Shaping a nanobody against a putative pre-16S rRNA nuclease

A lysine on a loop of the target reaches into the binding site, with strands and helices nearby. The target is a putative pre-16S rRNA nuclease from the Microgenomates group, possibly a single domain of it, and the binder is a nanobody, numbered sequentially along its chain. All structures and binding effects here are computed estimates, untested by experiment.

Target: MRILGIDFGIAKIGLAITDNSLAQPLGVIKNHRETLNKIIQIIEQEGIERIVIGVSEGEIGQKAQEYGQRLKETTSLEVFFQDETLTTKEAIAKMIEAGKRKKYRQEKEDAFAAAIILQAYLDKQNV

Starting binder: QVQLVESGGGLVQAGGSLRLSCAASRSLDDFSSMGWYRQAPGKQRELVADILIVGITDYADSVKGRFTIARDNAKNTAYLQMNSLKPEDTAVYYCNALYRRDIGSSLWGQGTQVTVSS

Predicted structure:
Amino acid sequence: MRILGIDFGIAKIGLAITDNSLAQPLGVIKNHRETLNKIIQIIEQEGIERIVIGVSEGEIGQKAQEYGQRLKETTSLEVFFQDETLTTKEAIAKMIEAGKRKKYRQEKEDAFAAAIILQAYLDKQNV
Amino acid sequence: QVQLVESGGGLVQAGGSLRLSCAASRSLDDFSSMGWYRQAPGKQRELVADILIVGITDYADSVKGRFTIARDNAKNTAYLQMNSLKPEDTAVYYCNALYRRDIGSSLWGQGTQVTVSS
């Protein structure tokens, strides 16, 4: 099953994709009016069957849920929401362990976050 | 060892064009995205253009319509065509590639200077 993972932000969106049971970072794109169409193009090209969106507390979490509803309406795909609060802590800890100087976290970090969000979702689906 | 080698920088007059190249030492299919960042003196590094392996492109607002990013998989090279250059485009330009299969890992080139004179 091909699943798209999304780390939603007001300015940028991180993307990940599953290749079986392992989430892989795909990239980061700016969040513009045109971005929804770019995500739909990815869904069609990669044969995405399910979308997972990270959600956090507060206003940003509400906007993430609204974005997920828009994707569901436009694509007719199932959209699942993953709690970003736990996933964010895990992403930060992993980045600290991998990049001691923190320079590796300055760019494309949202793609890594999306991959961690998607992986957390996949791990819950498997017993 | 995977390496990214930038070329094509230099001095150009305003309104001119340059094409930057980023040659990878392995197949571009190993990267989920490739792109260009730039850093002017005293400023933070900023994204210029990025292209995902699936062909989706993304540009900074300041370069939209003037810059075009492309991949040539046969030559393992990404290109940034820069047209209608302005003095504010003066910076060191860095190639970056995000590994497809690794989390938390990306690769940077050494940078190439672009200087746009009035």

That lysine is the target's Lys108, initially met by the binder's Ser33, Asp50, Asn96 and Leu98. Each variant is compared with the parent sequence, the best design up to that point.

We begin with Ser33→Gln in CDR1 and Ser106→Asn in CDR3. Ser33 hydrogen-bonds to the target's Lys108, while Ser106 has no lasting partner. This form of the binder is predicted to grip more tightly, and it becomes the parent sequence. Gln33 lies against the target's Gly27 and Lys108 and bonds to the Val28 backbone, and Asn106 bonds to the Glu107 backbone. Longer amides plausibly reach backbone groups that serine cannot, though either edit could be responsible.

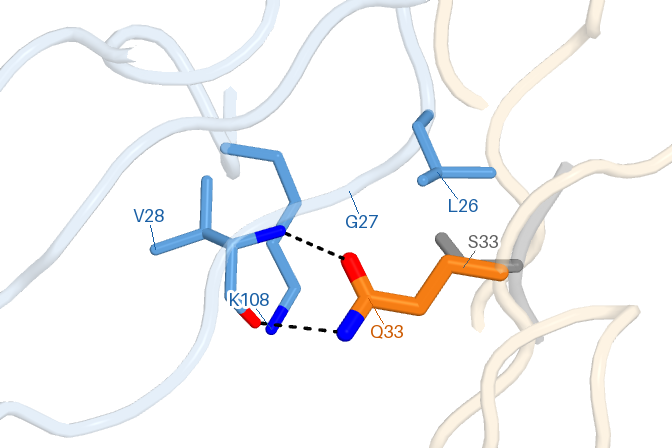
Ser33→Gln beside target Gly27, Val28 and Lys108, with the old side chain gray, the new one orange and the target blue. In every panel, a dashed line is a polar contact in that particular model; the text goes by what most predictions agree on, which may be fewer bonds.

Next come Ile56→Gln in CDR2 and Ile103→Leu in CDR3. Ile56 rests on the target's helical Lys38, Gln41 and Ile42, and Ile103 on its Met95, Phe112 and Ala115. Should the binder carry both edits, its predicted affinity falls sharply, so neither is kept. No reliable pose emerges. A polar amide may suit the helix poorly, or leucine's different branching may spoil the other patch.

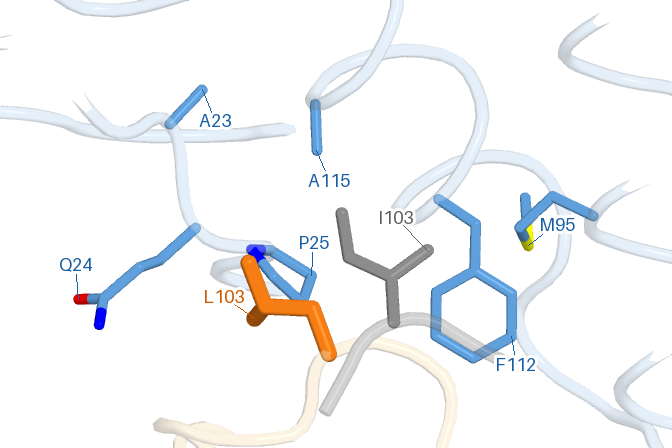
Ile103→Leu, overlaid on the parent pose, near target Met95, Phe112 and Ala115.

Arg101→Lys and Asp102→Phe alter CDR3 residues that only graze the target's Gln24 and Phe112, respectively. Computed affinity is roughly maintained, and the parent sequence stays. Lys101 finds no stable partner, and Phe102 merely brushes the target's Pro25 and Phe112. An aromatic ring apparently adds little without a surface to settle on.

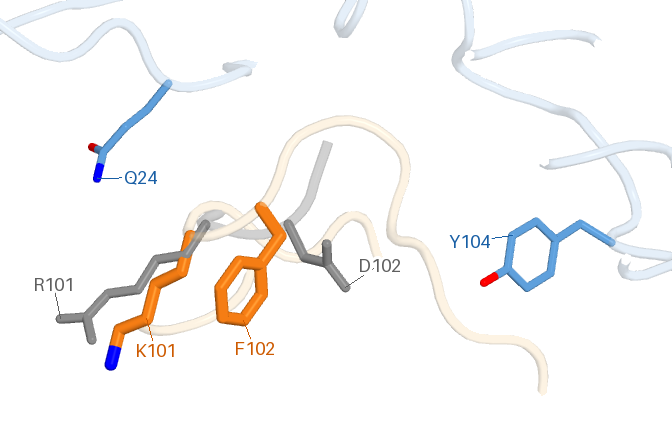
Arg101→Lys and Asp102→Phe, with target Gln24 and Tyr104.

Also in CDR3 are Arg100→Gly and Gly104→Ser. Arg100 skims the target's Gln24 and Pro25, and the Gly104 backbone bonds to its Gln106. This mutant is expected to bind more avidly, and both edits are carried forward. The new residues make only light contact, which does not explain the gain. The loop may settle differently, and elsewhere the binder's Gln33 gains a bond to Lys108 and its Leu52 meets the target's Ile42.

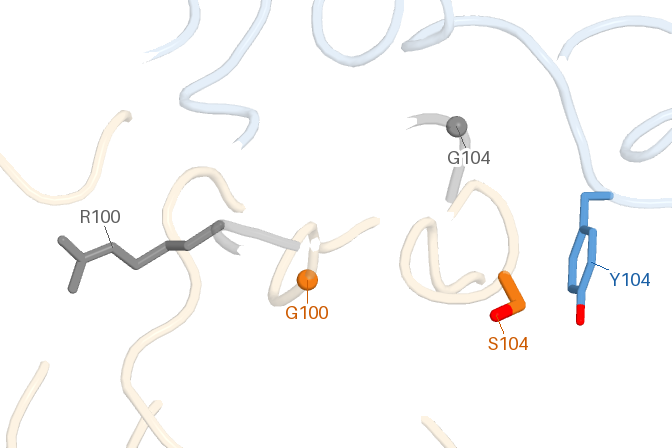
Arg100→Gly and Gly104→Ser near target Tyr104, with the old binder overlaid on the new pose.

Now consider Gly100→Met with Asn106→Glu. Gly100 lies lightly against the target's Pro25 and Phe112, and Asn106 now rests on Phe112. Predicted affinity falls steeply, and the variant is set aside. Without a dependable pose, we cannot separate added bulk at one position from added charge at the other.

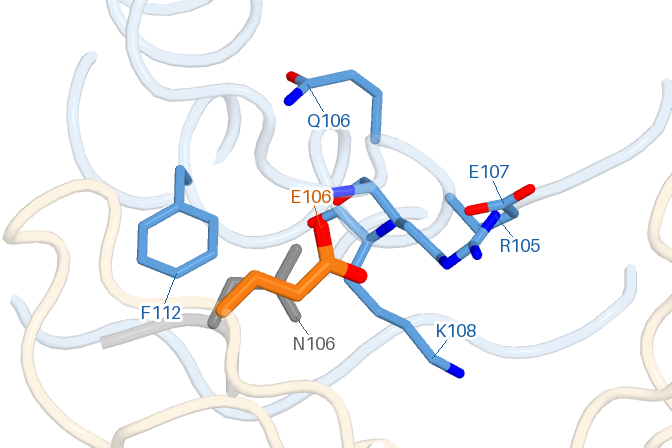
Asn106→Glu, overlaid on the parent pose, near target Glu107, Lys108 and Phe112.

Another variant joins Gly100→Met, at that same light contact, to Asp58→Glu in CDR2. Asp58 lies on the target's Ile29 and Lys30, bonds to the Lys30 backbone and forms a salt bridge with Lys38. According to the prediction, it binds worse than the parent sequence, which stands. Glu58 preserves those contacts and the Met100 backbone bonds to the target's Gln24, but the binder's Arg101 loses its hold on target residues 22 to 24. Methionine may disturb the loop, although the longer acid could also contribute.

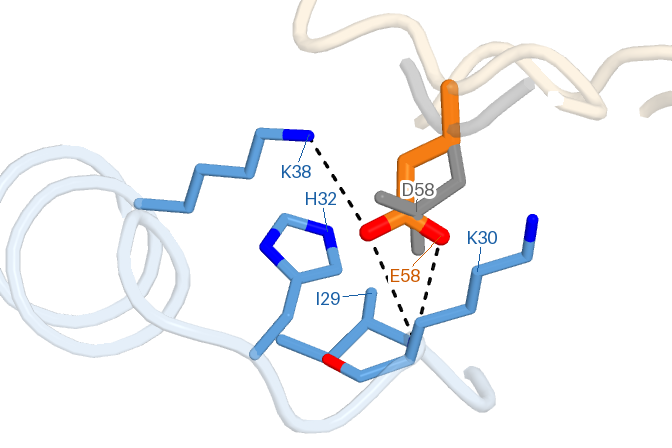
Asp58→Glu among target Ile29, Lys30, His32 and Lys38.

Asp50→Asn in CDR2 comes with Arg101→Tyr. Asp50 forms a salt bridge with the target's Lys108, while Arg101 lies along its Leu22 and Gln24 and bonds to Gln119 and the Ala23 backbone. This form is predicted to grip far less tightly and is dropped. It yields no trustworthy pose. Removing the charge that faces Lys108 is a likely cost, though tyrosine also cannot reproduce arginine's bonding.

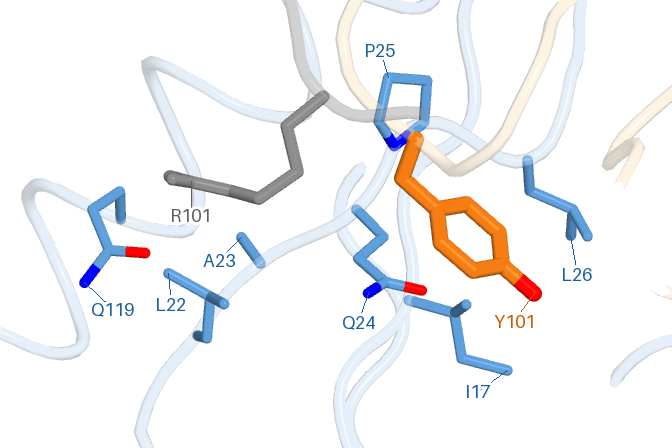
Arg101→Tyr, overlaid on the parent pose, near target Leu22, Ala23, Gln24 and Gln119.

Ile53→Arg in CDR2 is paired with Asn106→Glu. Ile53 scarcely reaches the target's Leu26 and Glu46, and Asn106 sits on its Phe112. With these edits, predicted affinity rises, giving a new parent sequence. Arg53 forms a salt bridge with the target's Glu46, despite the like charge of its Arg2 nearby. Glu106 lies along the target's Gln106, Glu107 and Lys108, bonding to the backbone of the last two, as suits a carboxylate that accepts hydrogen bonds. Glu106 is therefore acceptable in this setting, which casts suspicion on Met100 in their earlier pairing.

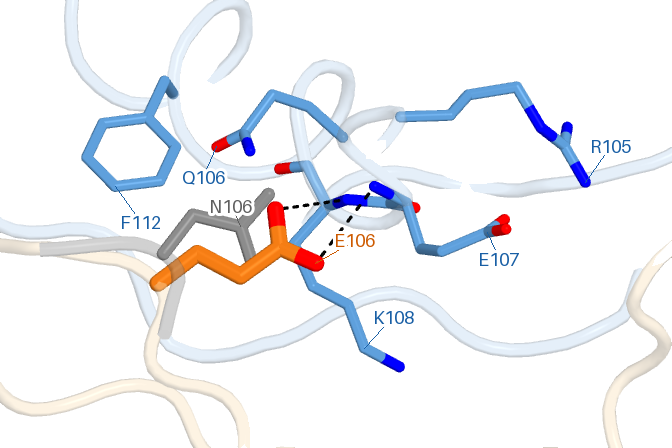
Asn106→Glu beside target Gln106, Glu107 and Lys108.

Leu52→Tyr and Val54→Leu enlarge CDR2 residues facing a target helix, where Leu52 touches Ile42 and Val54 touches Gln45 and Glu46. Computed affinity decreases greatly, so the parent sequence is retained. The complex has no convincing pose, perhaps because there is little spare room against the helix.

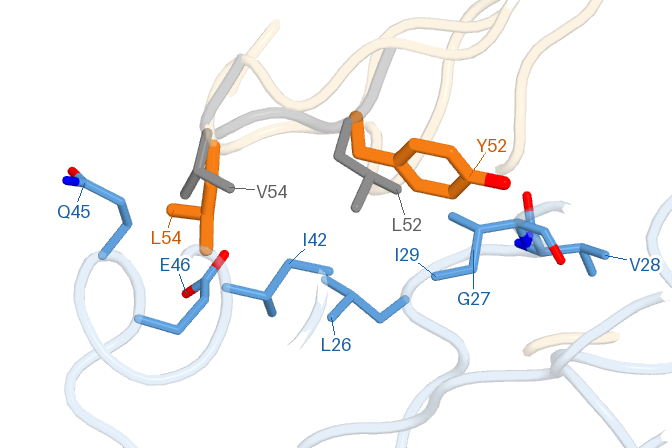
Leu52→Tyr and Val54→Leu, overlaid on the parent pose, near target Ile42, Gln45 and Glu46.

Val54→Tyr changes that same helix contact, alongside Leu98→Arg in CDR3, where leucine nestles against the target's Lys108 and Phe112. The mutant is expected to bind much less avidly and is not kept. Again the pose is unresolved. Tyrosine may crowd the helix, and arginine would bring positive charge beside Lys108.

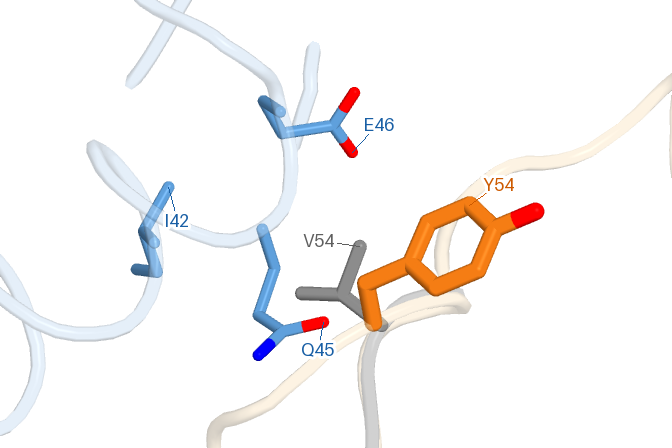
Val54→Tyr, overlaid on the parent pose, near target Ile42, Gln45 and Glu46.

Next are Gln33→Trp and Glu106→Leu. Gln33 bonds to the target's Lys108 and Val28 backbone, and Glu106 to the backbone of its Glu107 and Lys108. Predicted affinity falls, and the parent sequence remains. Trp33 spreads over the target's Leu26, Gly27, Lys108, Ala111 and Phe112, and Leu106 meets its Tyr104 and Phe112, but the hydrogen bonds at both positions vanish. Broader nonpolar contact seems not to repay that loss.

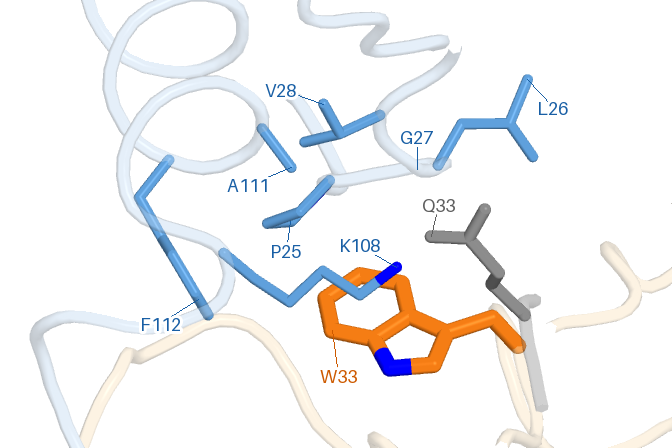
Gln33→Trp among target Leu26, Gly27, Lys108, Ala111 and Phe112.

Arg53→Val accompanies Asp58→Glu. Arg53 pairs with the target's Glu46, and Asp58 holds its Ile29, Lys30 and Lys38. The prediction is far worse binding, and both edits are discarded. Val53 only brushes the target's Leu26. Glu58 keeps the Lys38 salt bridge but trades Ile29 and Lys30 for His32 and Glu34. The lost Glu46 pairing and the shifted acid could each be costly.

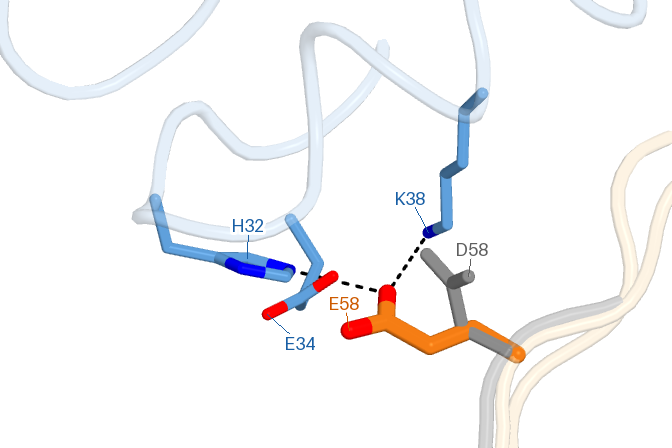
Asp58→Glu near target His32, Glu34 and Lys38, with the old binder overlaid on the new pose.

Leu52→Ile and Glu106→Ala change the residues touching the target's Ile42 and its Lys108 loop, respectively. This form is modeled as gripping far less tightly and goes no further. Ile52 meets the target's Leu26 instead, Ala106 has no side-chain group to bond with the loop, and the binder's Asp50 loses its salt bridge to Lys108. A loosened hold on that loop is a plausible cause.

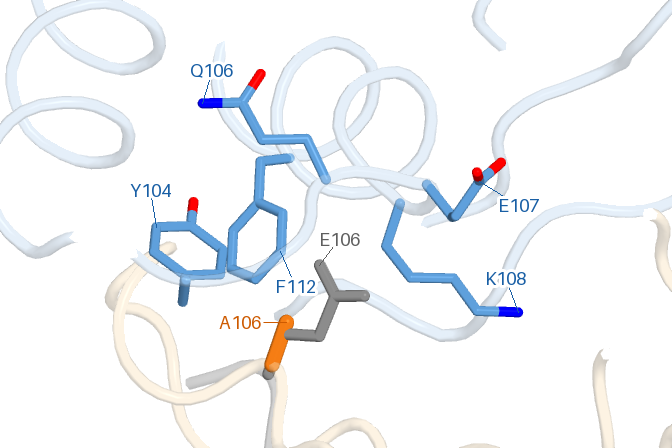
Glu106→Ala beside target Tyr104, Glu107, Lys108 and Phe112.

Asp58→Glu, at the contact with the target's Ile29, Lys30 and Lys38, now joins Leu98→Trp, at its Lys108 and Phe112. With this pair, predicted affinity drops sharply, leaving the parent sequence in place. Trp98 additionally reaches the target's Pro25, but Glu58 loses the Lys30 backbone bond, and the binder's Tyr37, Arg45 and Leu52 each lose a contact. The large ring may push the binder out of register.

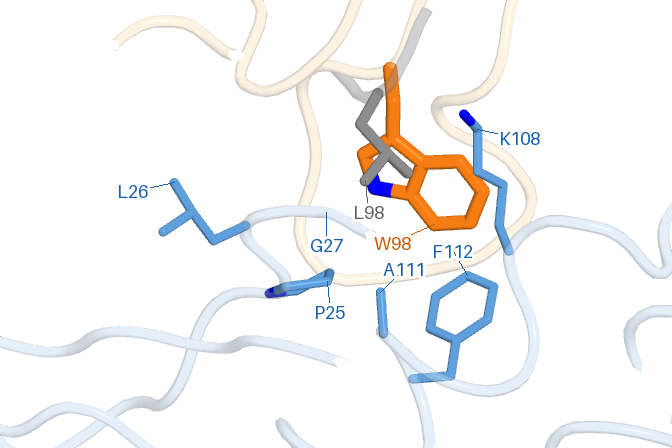
Leu98→Trp among target Pro25, Lys108 and Phe112.

Asp50→Glu and Leu98→Val alter the salt bridge to the target's Lys108 and the nonpolar contact with its Lys108 and Phe112. Computed affinity decreases greatly, and neither edit is adopted. No pose is secure. A longer acid may misplace the charge, while valine may be too short to fill the space.

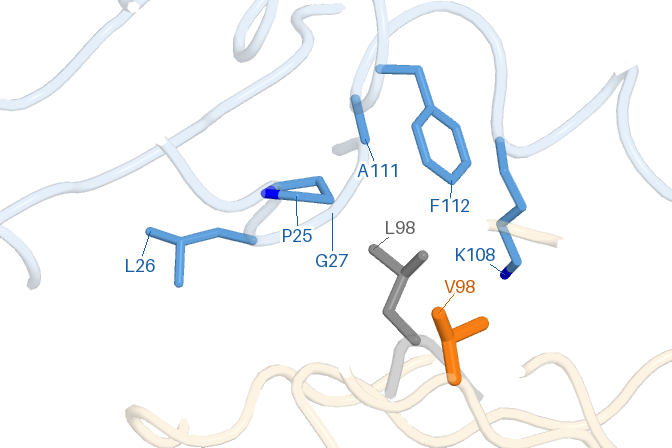
Leu98→Val, overlaid on the parent pose, near target Lys108 and Phe112.

The best design overall carries Ser33→Gln, Ile53→Arg, Arg100→Gly, Gly104→Ser and Ser106→Glu. It is predicted to bind far better than the starting binder, with a confidently modeled interface.

Final binder: QVQLVESGGGLVQAGGSLRLSCAASRSLDDFSQMGWYRQAPGKQRELVADILRVGITDYADSVKGRFTIARDNAKNTAYLQMNSLKPEDTAVYYCNALYGRDISSELWGQGTQVTVSS

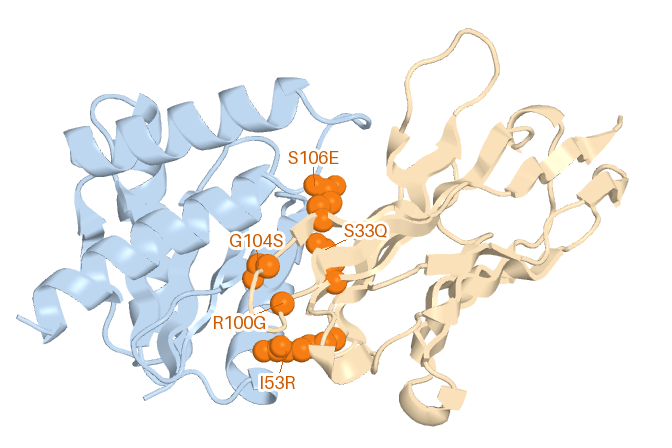
The final complex, with the target pale blue, the binder pale orange and side chains that differ from the start as orange spheres.

Because the edits come in pairs, preferences at single positions are inferences. Around the target's Lys108, the predictions favor a short acid at binder position 50, a glutamine at 33 that also reaches the Val28 backbone, a leucine at 98 and a glutamate at 106 that bonds to the loop backbone, supported by framework Tyr37, Arg45 and Trp108. Along the target helix spanning Lys38 to Glu46, they favor modest aliphatic side chains at binder positions 52, 54 and 56, arginine at 53 opposite Glu46, and aspartate at 58 linking Lys38 with the Lys30 backbone. In CDR3, they favor Gly100 together with Ser104. They disfavor added bulk at 52, 54 and 100, resizing Leu98, lengthening the acids at 50 and 58, and exchanging hydrogen bonds or salt bridges for nonpolar contact.